Target, a 4'-phosphopantetheinyl transferase domain-containing protein from Streptomyces: MLISDAVRRIPAHLQSAGVDLVDLARFERAVDRCGDSLAFRYFTAHERRIAKEWATEERSAAEVLAHFFGVKESVVKLMGGLPAAGRLADISVAVPDGGWGSEHWTVHLSGPLAPWSRSDHGIVGASARLEDGLALAWAAAPSEGGAP

Starting design, a 94-residue minibinder: SKAKEVGRLAQGILKYLEDVAEEKGLVKKFSRQYAEIVSLRKKAKKIYESGDESDIEELKRIIEKLKELVKELGDYIDKEQFEELIEEVEEVLQ

Backbone model:
Amino acid sequence: MLISDAVRRIPAHLQSAGVDLVDLARFERAVDRCGDSLAFRYFTAHERRIAKEWATEERSAAEVLAHFFGVKESVVKLMGGLPAAGRLADISVAVPDGGWGSEHWTVHLSGPLAPWSRSDHGIVGASARLEDGLALAWAAAPSEGGAP
Amino acid sequence: SKAKEVGRLAQGILKYLEDVAEEKGLVKKFSRQYAEIVSLRKKAKKIYESGDESDIEELKRIIEKLKELVKELGDYIDKEQFEELIEEVEEVLQ
């Protein structure tokens, strides 16, 4: 997928968005080198389980985690930084019924990050593999006075 | 195998704790605990590599020592996070 195509998937009606690029091969090597320690630091048990379930011959569990990492980093940018008490594991990708093929994923904020949640509309995010071995991830929140 | 899976998970938690101790400058202040973390990680790695089910009781001992280490490091680490990870490994042992 070209980066221009990936950018067009960001919902136009959302006024705030964070964007992140992830080097998939570099991230996968980090996961392989560190073993489970990196996964425990950044991901919930649910996300680690989903990464195994969404793995295919063409997309490893480590690549799925790289896409989740990109969404988490995009949320951090959307929030303007990670508060001192916050952890990346406090930003979790929720599993929708569409799974990997969904247009976007719901993002759940927990613990010290919970006050940043919007009550009416959640944060949404997505990640897409680009042709150059990168993933373009994004996260967005509804505009002020947004949804119906 | 259960020994292999638990060995891998225990190694991962111990490595994470080892890295946190280094990053937060705890190696000198908690030198005995740091040495024990490294020793337990190496033991868990060997069990993971062998996958020998006779090592399940050793893994249980490693996990209990890991709980004690987390308590001893206390407020210098994210104790709740490590307790959650340990609970996950204990569920696999059941």
């Amino acid at each position: 997928m070209l980066i221009s195509d990936a950018v067009r998937r960001i919902p136009a009606h959302l006024q705030s968005a964070g964007v992140d690029l992830v080097d998939l091969a570099r991230f996968e090597r980090a996961v392989d080198r560190c073993g489970d320690s990196l996964a425990f630091r950044y991901f919930t048990a649910h996300e680690r389980r989903i990464a195994k379930e969404w793995a295919t011959e063409e997309r490893s569990a480590a690549e799925v985690l790289a896409h989740f990492f990109g969404v988490k980093e995009s949320v951090v940018k959307l929030m303007g930084g990670l508060p001192a008490a916050g952890r990346l594991a406090d930003i979790s990708v929720a599993v929708p019924d569409g799974g990997w093929g969904s247009e976007h994923w719901t993002v759940h904020l927990s613990g010290p990050l919970a006050p940043w949640s919007r009550s009416d509309h959640g944060i949404v995010g997505a990640s897409a593999r680009l042709e150059d071995g990168l993933a373009l991830a994004w996260a967005a929140a509804p505009s002020e006075g947004g949804a119906p | 195998s259960k020994a292999k899976e638990v060995g891998r998970l225990a190694q991962g938690i111990l490595k994470y704790l080892e890295d946190v101790a280094e990053e937060k400058g705890l190696v000198k202040k908690f030198s005995r605990q740091y040495a024990e973390i490294v020793s337990l990680r190496k033991k868990a790695k060997k069990i993971y590599e062998s996958g020998d089910e006779s090592d399940i009781e050793e893994l249980k001992r490693i996990i209990e020592k890991l709980k004690e280490l987390v308590k001893e490091l206390g407020d210098y680490i994210d104790k709740e996070q490590f307790e959650e990870l340990i609970e996950e490994v204990e569920e696999v042992l059941q």

The site was a mostly helical patch of the target in which one aromatic side chain, Phe40, lay among charged ones, including Asp36, Arg41, Arg48 and Arg87. The binder met it with helices 1 and 4. Binder residues Leu9, Ile13, Tyr16 and Leu85 gathered around the target's Phe40, while the binder's Arg8, Glu23, Asp78 and Glu88 formed salt bridges around them.

Nothing here was measured: every structure and every effect on binding came from a computational model. In each round, a script edited the running best, meaning the best design up to that point.

## Round 1: G12P

Binder Gly12, in helix 1, only grazed the target's Asp36, Ser37 and Phe40. When G12P was introduced, predicted binding declined sharply, and the model could no longer place the binder with confidence. Proline lacks the backbone hydrogen that a helix uses for hydrogen bonding, so it may have distorted helix 1 just where it passed the target.

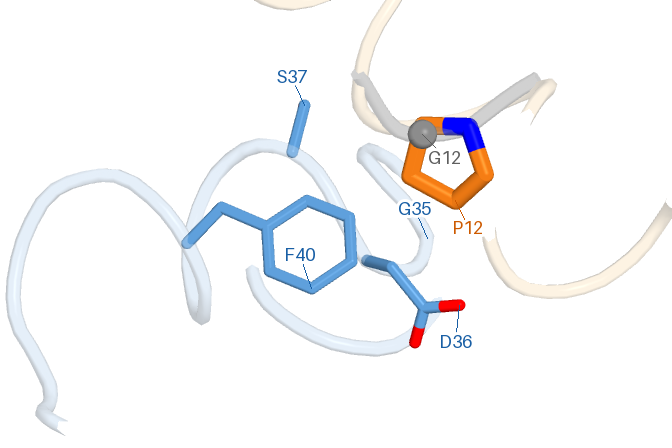
G12P overlaid on the earlier pose near target Gly35, Asp36, Ser37 and Phe40, with the old residue gray, the new one orange and the target's residues blue. Throughout, dashed lines are the polar contacts of just the one model drawn; the text follows the consensus of the predictions, so the two can differ.

## Round 2: L9F

Binder Leu9, a turn earlier in the same helix, rested against target Phe40. The L9F variant's modelled binding fell far short of the running best, and no reliable pose emerged. Two aromatic rings can pack well, but a broad, rigid ring probably did not fit the space here.

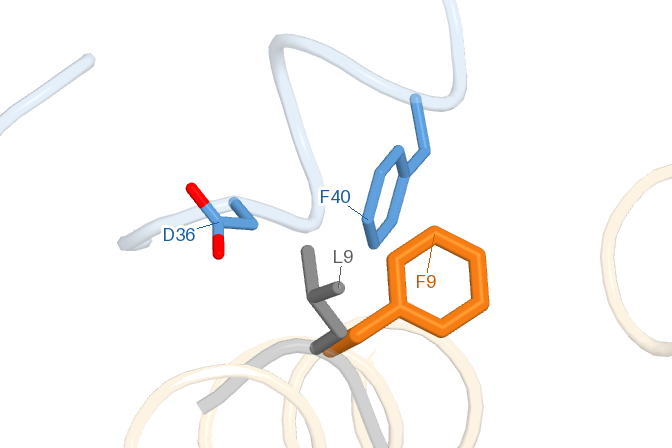
L9F overlaid on the earlier pose, beside target Asp36 and Phe40.

## Round 3: R8K and Y16E

In binder helix 1, Arg8 formed a salt bridge with target Asp36, and Tyr16 lay across target Ser37, Phe40 and Arg41. Once R8K and Y16E were made, the binder was predicted to grip far more loosely than the running best, and its placement became uncertain. Lysine kept a positive charge, whereas glutamate gave up a broad packing surface. That made Y16E the more natural suspect, although the two effects could not be separated.

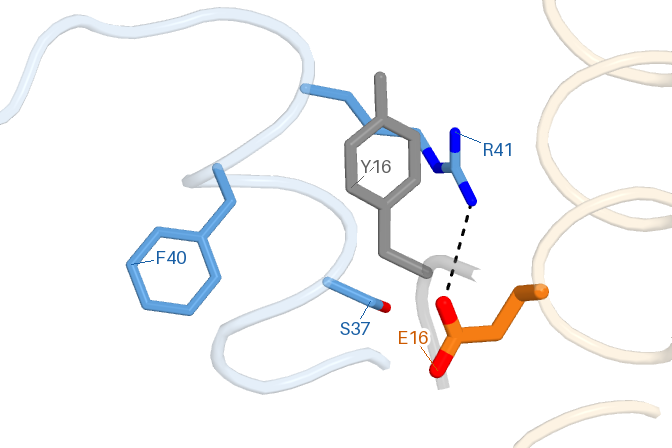
Y16E with target Ser37, Phe40 and Arg41.

## Round 4: L85F

Binder Leu85 reached target Phe40 from helix 4. The L85F variant's predicted affinity sank far below that of the running best. With no dependable pose there were no new contacts to inspect, but the larger nonpolar ring may have been hard to accommodate.

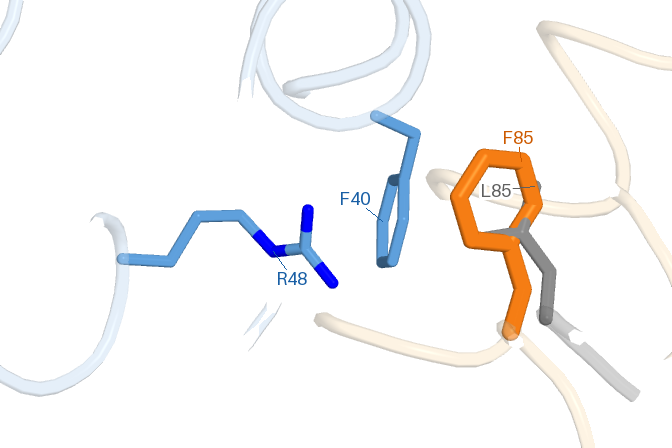
L85F with target Phe40 and Arg48.

## Round 5: G12N

This edit returned to binder Gly12 and its faint contact with target Asp36, Ser37 and Phe40. With the running best as the baseline, G12N greatly lowered computed affinity and left no convincing pose. Since both proline and asparagine had fared badly, glycine's lack of a side chain probably let the helix approach the target closely.

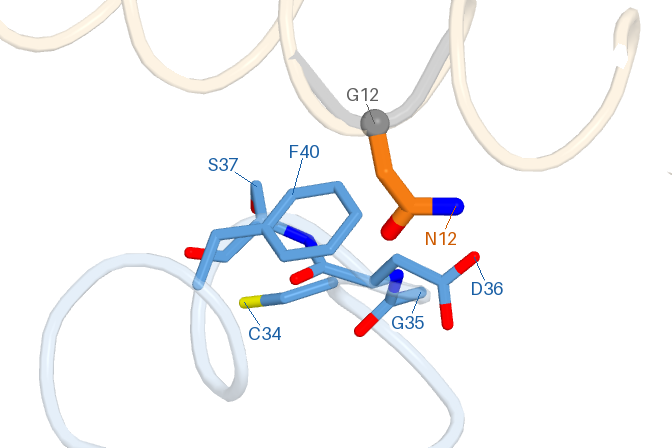
G12N overlaid on the earlier pose, near target Cys34, Gly35, Asp36, Ser37 and Phe40.

## Round 6: Y48F

Binder Tyr48, in helix 2, had no lasting contact with the target. When Y48F was introduced, predicted binding held about steady. Phenylalanine made no lasting contact either, so the missing hydroxyl apparently mattered little to the interface. The starting design remained the running best.

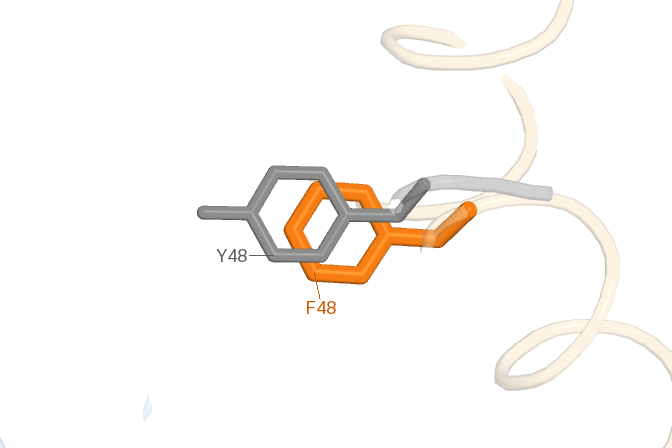
Y48F, with no target residue near enough to be drawn.

## Round 7: L9M

Binder Leu9, which touched target Phe40, was changed to methionine. The L9M variant's modelled binding outperformed the running best, and the edit was carried forward. Met9 touched the same ring, so the contacts alone did not explain the gain. A flexible, unbranched chain may have settled into a space that suited leucine less well and phenylalanine poorly.

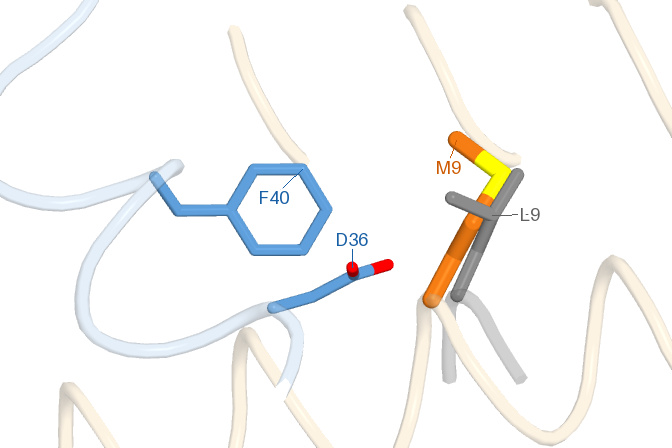
L9M with target Asp36 and Phe40.

## Round 8: L85H

Binder Leu85 offered target Phe40 only nonpolar contact. Once L85H was made, the binder was expected to grip more tightly than the running best, and this edit joined L9M.

His85 still lay against Phe40 but also hydrogen-bonded to its backbone. Elsewhere, binder Arg8 shifted its packing from target Asp36 to Gly35, and binder Gln11 met target Cys34 and Gly35. Histidine probably suited the position because its compact ring could supply both packing and a polar bond.

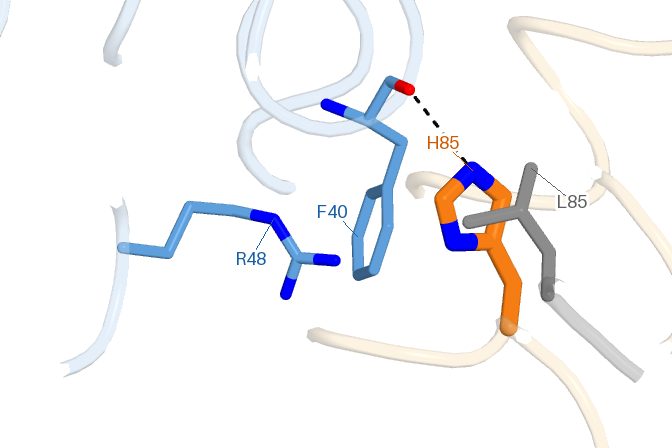
L85H with target Phe40 and Arg48.

## Round 9: I13V and D78I

Binder Ile13 pressed on target Phe40, while Asp78, in a binder loop, lay against target Arg87 and paired with its charge. With I13V and D78I together, predicted affinity sank far below the running best, and the model found no trustworthy pose. Valine trimmed a hydrophobic side chain and isoleucine removed a negative charge; either loss, or both, could have been responsible.

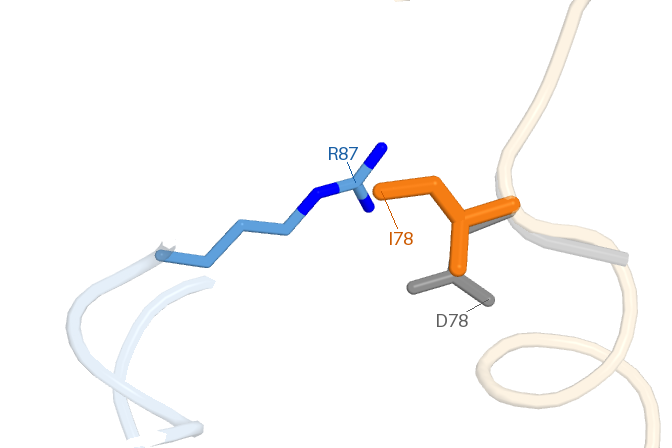
D78I overlaid on the earlier pose, beside target Arg87.

## Round 10: V6F and Y16F

Binder Val6 had no regular partner on the target, whereas Tyr16 leaned on target Phe40 and Arg41. Against the running best, V6F and Y16F together lowered computed affinity. Phe6 found no steady partner and Phe16 kept both of tyrosine's, leaving the decline unexplained by contacts. The cost could have come from added bulk at position 6 or the lost hydroxyl at 16.

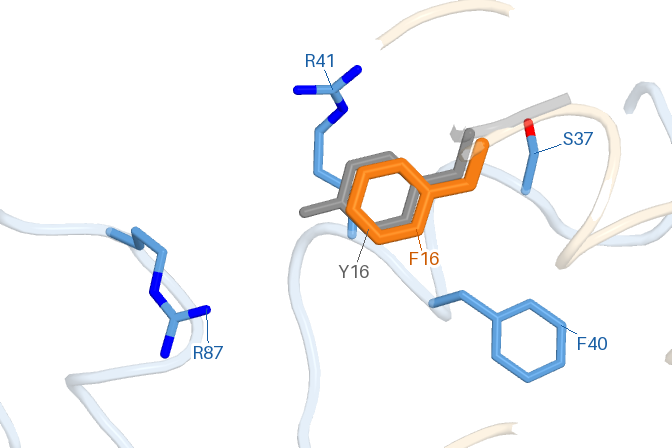
Y16F with target Ser37, Phe40, Arg41 and Arg87.

## Round 11: H85F

Binder His85 both touched target Phe40 and bonded to its backbone. When H85F was introduced, predicted binding declined. Phe85 kept the packing but could not make the hydrogen bond, and binder Gln81 lost its own bond to that backbone. New salt bridges, from binder Glu5 to target Lys52 and binder Arg8 to target Asp32, did not compensate. Together with round 4, this suggested that histidine's advantage lay in its polarity or smaller size, since a ring alone was not enough.

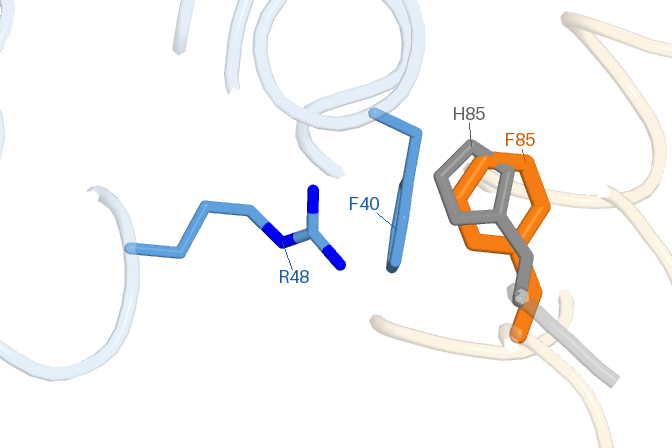
H85F with target Phe40 and Arg48.

## Round 12: D78Q

Binder Asp78 held target Arg87 through packing and a salt bridge. Once D78Q was made, the modelled grip was looser than that of the running best. Gln78 still touched Arg87, but the salt bridge was gone, and binder helix 1 lost its contacts with target Cys34 and Gly35. A negative charge therefore seemed useful here, consistent with round 9.

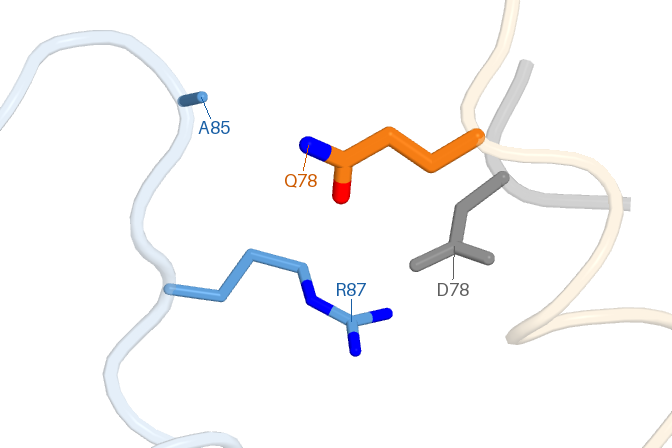
D78Q with target Ala85 and Arg87.

## Round 13: D19E

Binder Asp19, in helix 1, scarcely reached target Arg41. The D19E variant's predicted affinity dropped below the running best, and the edit was not kept. Yet the longer Glu19 gained a salt bridge with Arg41 and a hydrogen bond to target Ser37. Binder Glu5 and Arg8 gained salt bridges too, although Arg8 left target Gly35. These contacts did not account for the result, a reminder that added interactions need not improve a design.

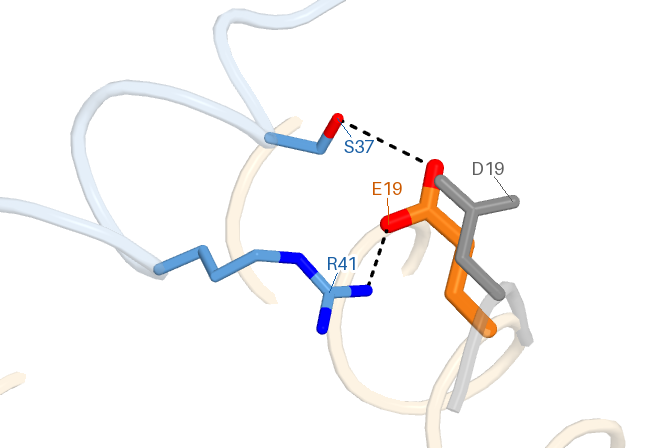
D19E with target Ser37 and Arg41.

## Round 14: E23N

Binder Glu23, a turn further along helix 1, formed a salt bridge with target Arg41. With the running best as the baseline, E23N lowered computed affinity steeply. The shorter, neutral Asn23 made no consistent contact, and binder Arg8 and Gln11 lost their hold on the target loop at Cys34 and Gly35. Binder Asp19 picked up a salt bridge with Arg41, but apparently could not stand in for Glu23.

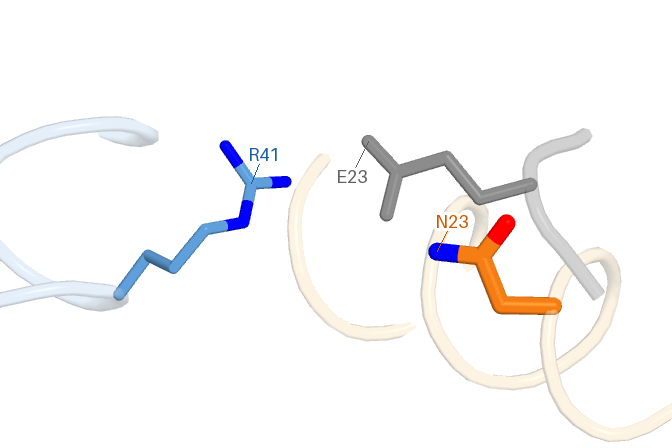
E23N with target Arg41.

## Round 15: I13L and D19E

Binder Ile13 sat against target Phe40, and binder Asp19 only brushed target Arg41. When I13L and D19E were introduced together, predicted binding improved, and both were carried forward alongside L9M and L85H.

Leu13 stayed on Phe40, and Glu19 bridged to Arg41. Binder His85 added a hydrogen bond to the backbone of target Phe43 and contact with Thr44, while binder Arg8 paired with target Asp32. Binder Met9 and Gln81 lost their contacts with Phe40, as did Gln11 with target Gly35.

This variant differed from that of round 13 only by I13L, so leucine made the difference when Glu19 was present, perhaps by letting the binder seat differently around Phe40. Whether I13L would have helped alone was not tested.

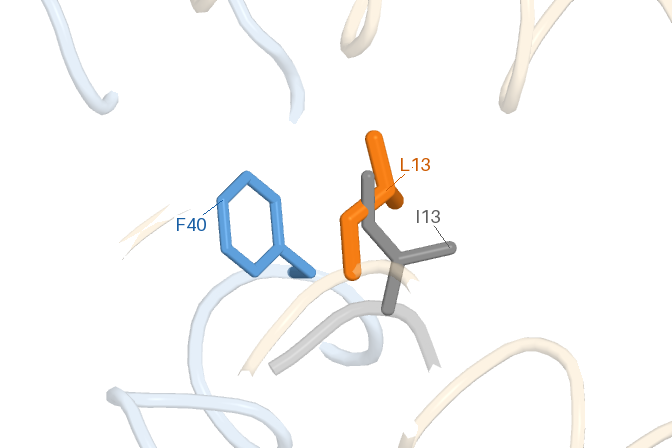
I13L with target Phe40.

## Round 16: E88M

Binder Glu88, in helix 4, touched target Ala45 and formed a salt bridge with target Arg48. The E88M variant's modelled binding underperformed the running best by a wide margin. Met88 found no stable contact and the binder shifted, losing the packing of its Asp78 against target Arg87 and its His85 against target Ala45. The charge pair had probably helped to anchor helix 4.

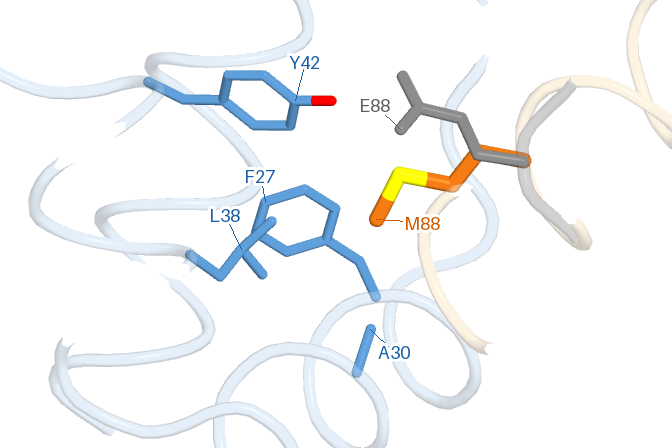
E88M with the old binder overlaid on the new pose, near target Phe27, Ala30, Leu38 and Tyr42.

## Round 17: L13A and Q81R

Binder Leu13 rested on target Phe40, and binder Gln81 hydrogen-bonded to target Arg87. Once L13A and Q81R were made, the predicted grip was far looser than that of the running best, with no credible pose. Alanine may have left a gap beside Phe40, and the new arginine may have repelled Arg87, but neither edit was tested alone.

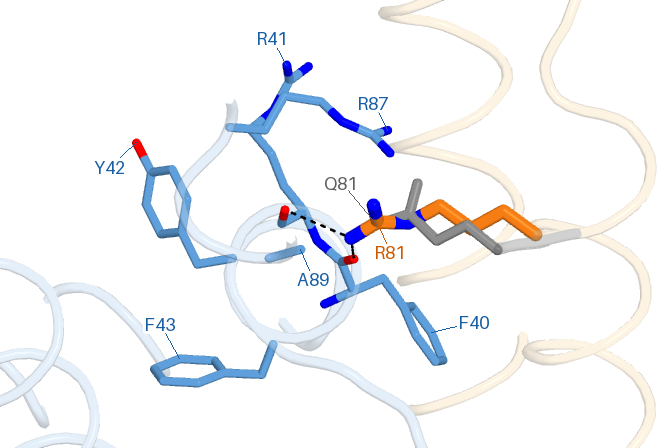
Q81R with target Phe40, Arg41, Tyr42, Phe43, Arg87 and Ala89.

## The overall best and its lessons

The best design came from round 15, carried L9M, I13L, D19E and L85H, and was predicted to bind far better than the start, with a confidently modelled interface.

Final design: SKAKEVGRMAQGLLKYLEEVAEEKGLVKKFSRQYAEIVSLRKKAKKIYESGDESDIEELKRIIEKLKELVKELGDYIDKEQFEEHIEEVEEVLQ

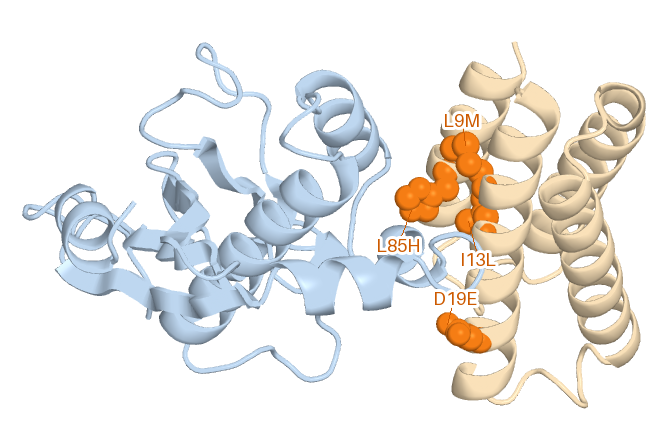
The whole final complex, with the target pale blue, the binder pale orange and the side chains changed from the start as orange spheres.

The predictions favored a close fit around target Phe40: glycine at binder position 12, leucine at 13, tyrosine at 16, and a histidine at 85 that could both pack and hydrogen-bond to the target's backbone. Methionine was favored at 9, although its direct contact did not persist. The evidence for Tyr16 came only from paired edits.

Around that center, they favored acidic side chains facing the target's arginines: binder Glu23 for Arg41, Asp78 for Arg87 and Glu88 for Arg48. The final model also joined binder Glu19 to target Arg41, Glu91 to Arg49, Gln81 to Arg87, Lys15 to Ser37, and Arg8 to Asp32 and Asp36, though none of these was shown to help on its own.

The predictions argued against proline or asparagine at binder position 12, phenylalanine at 9 or 85, and neutral replacements for the acids at 23, 78 and 88.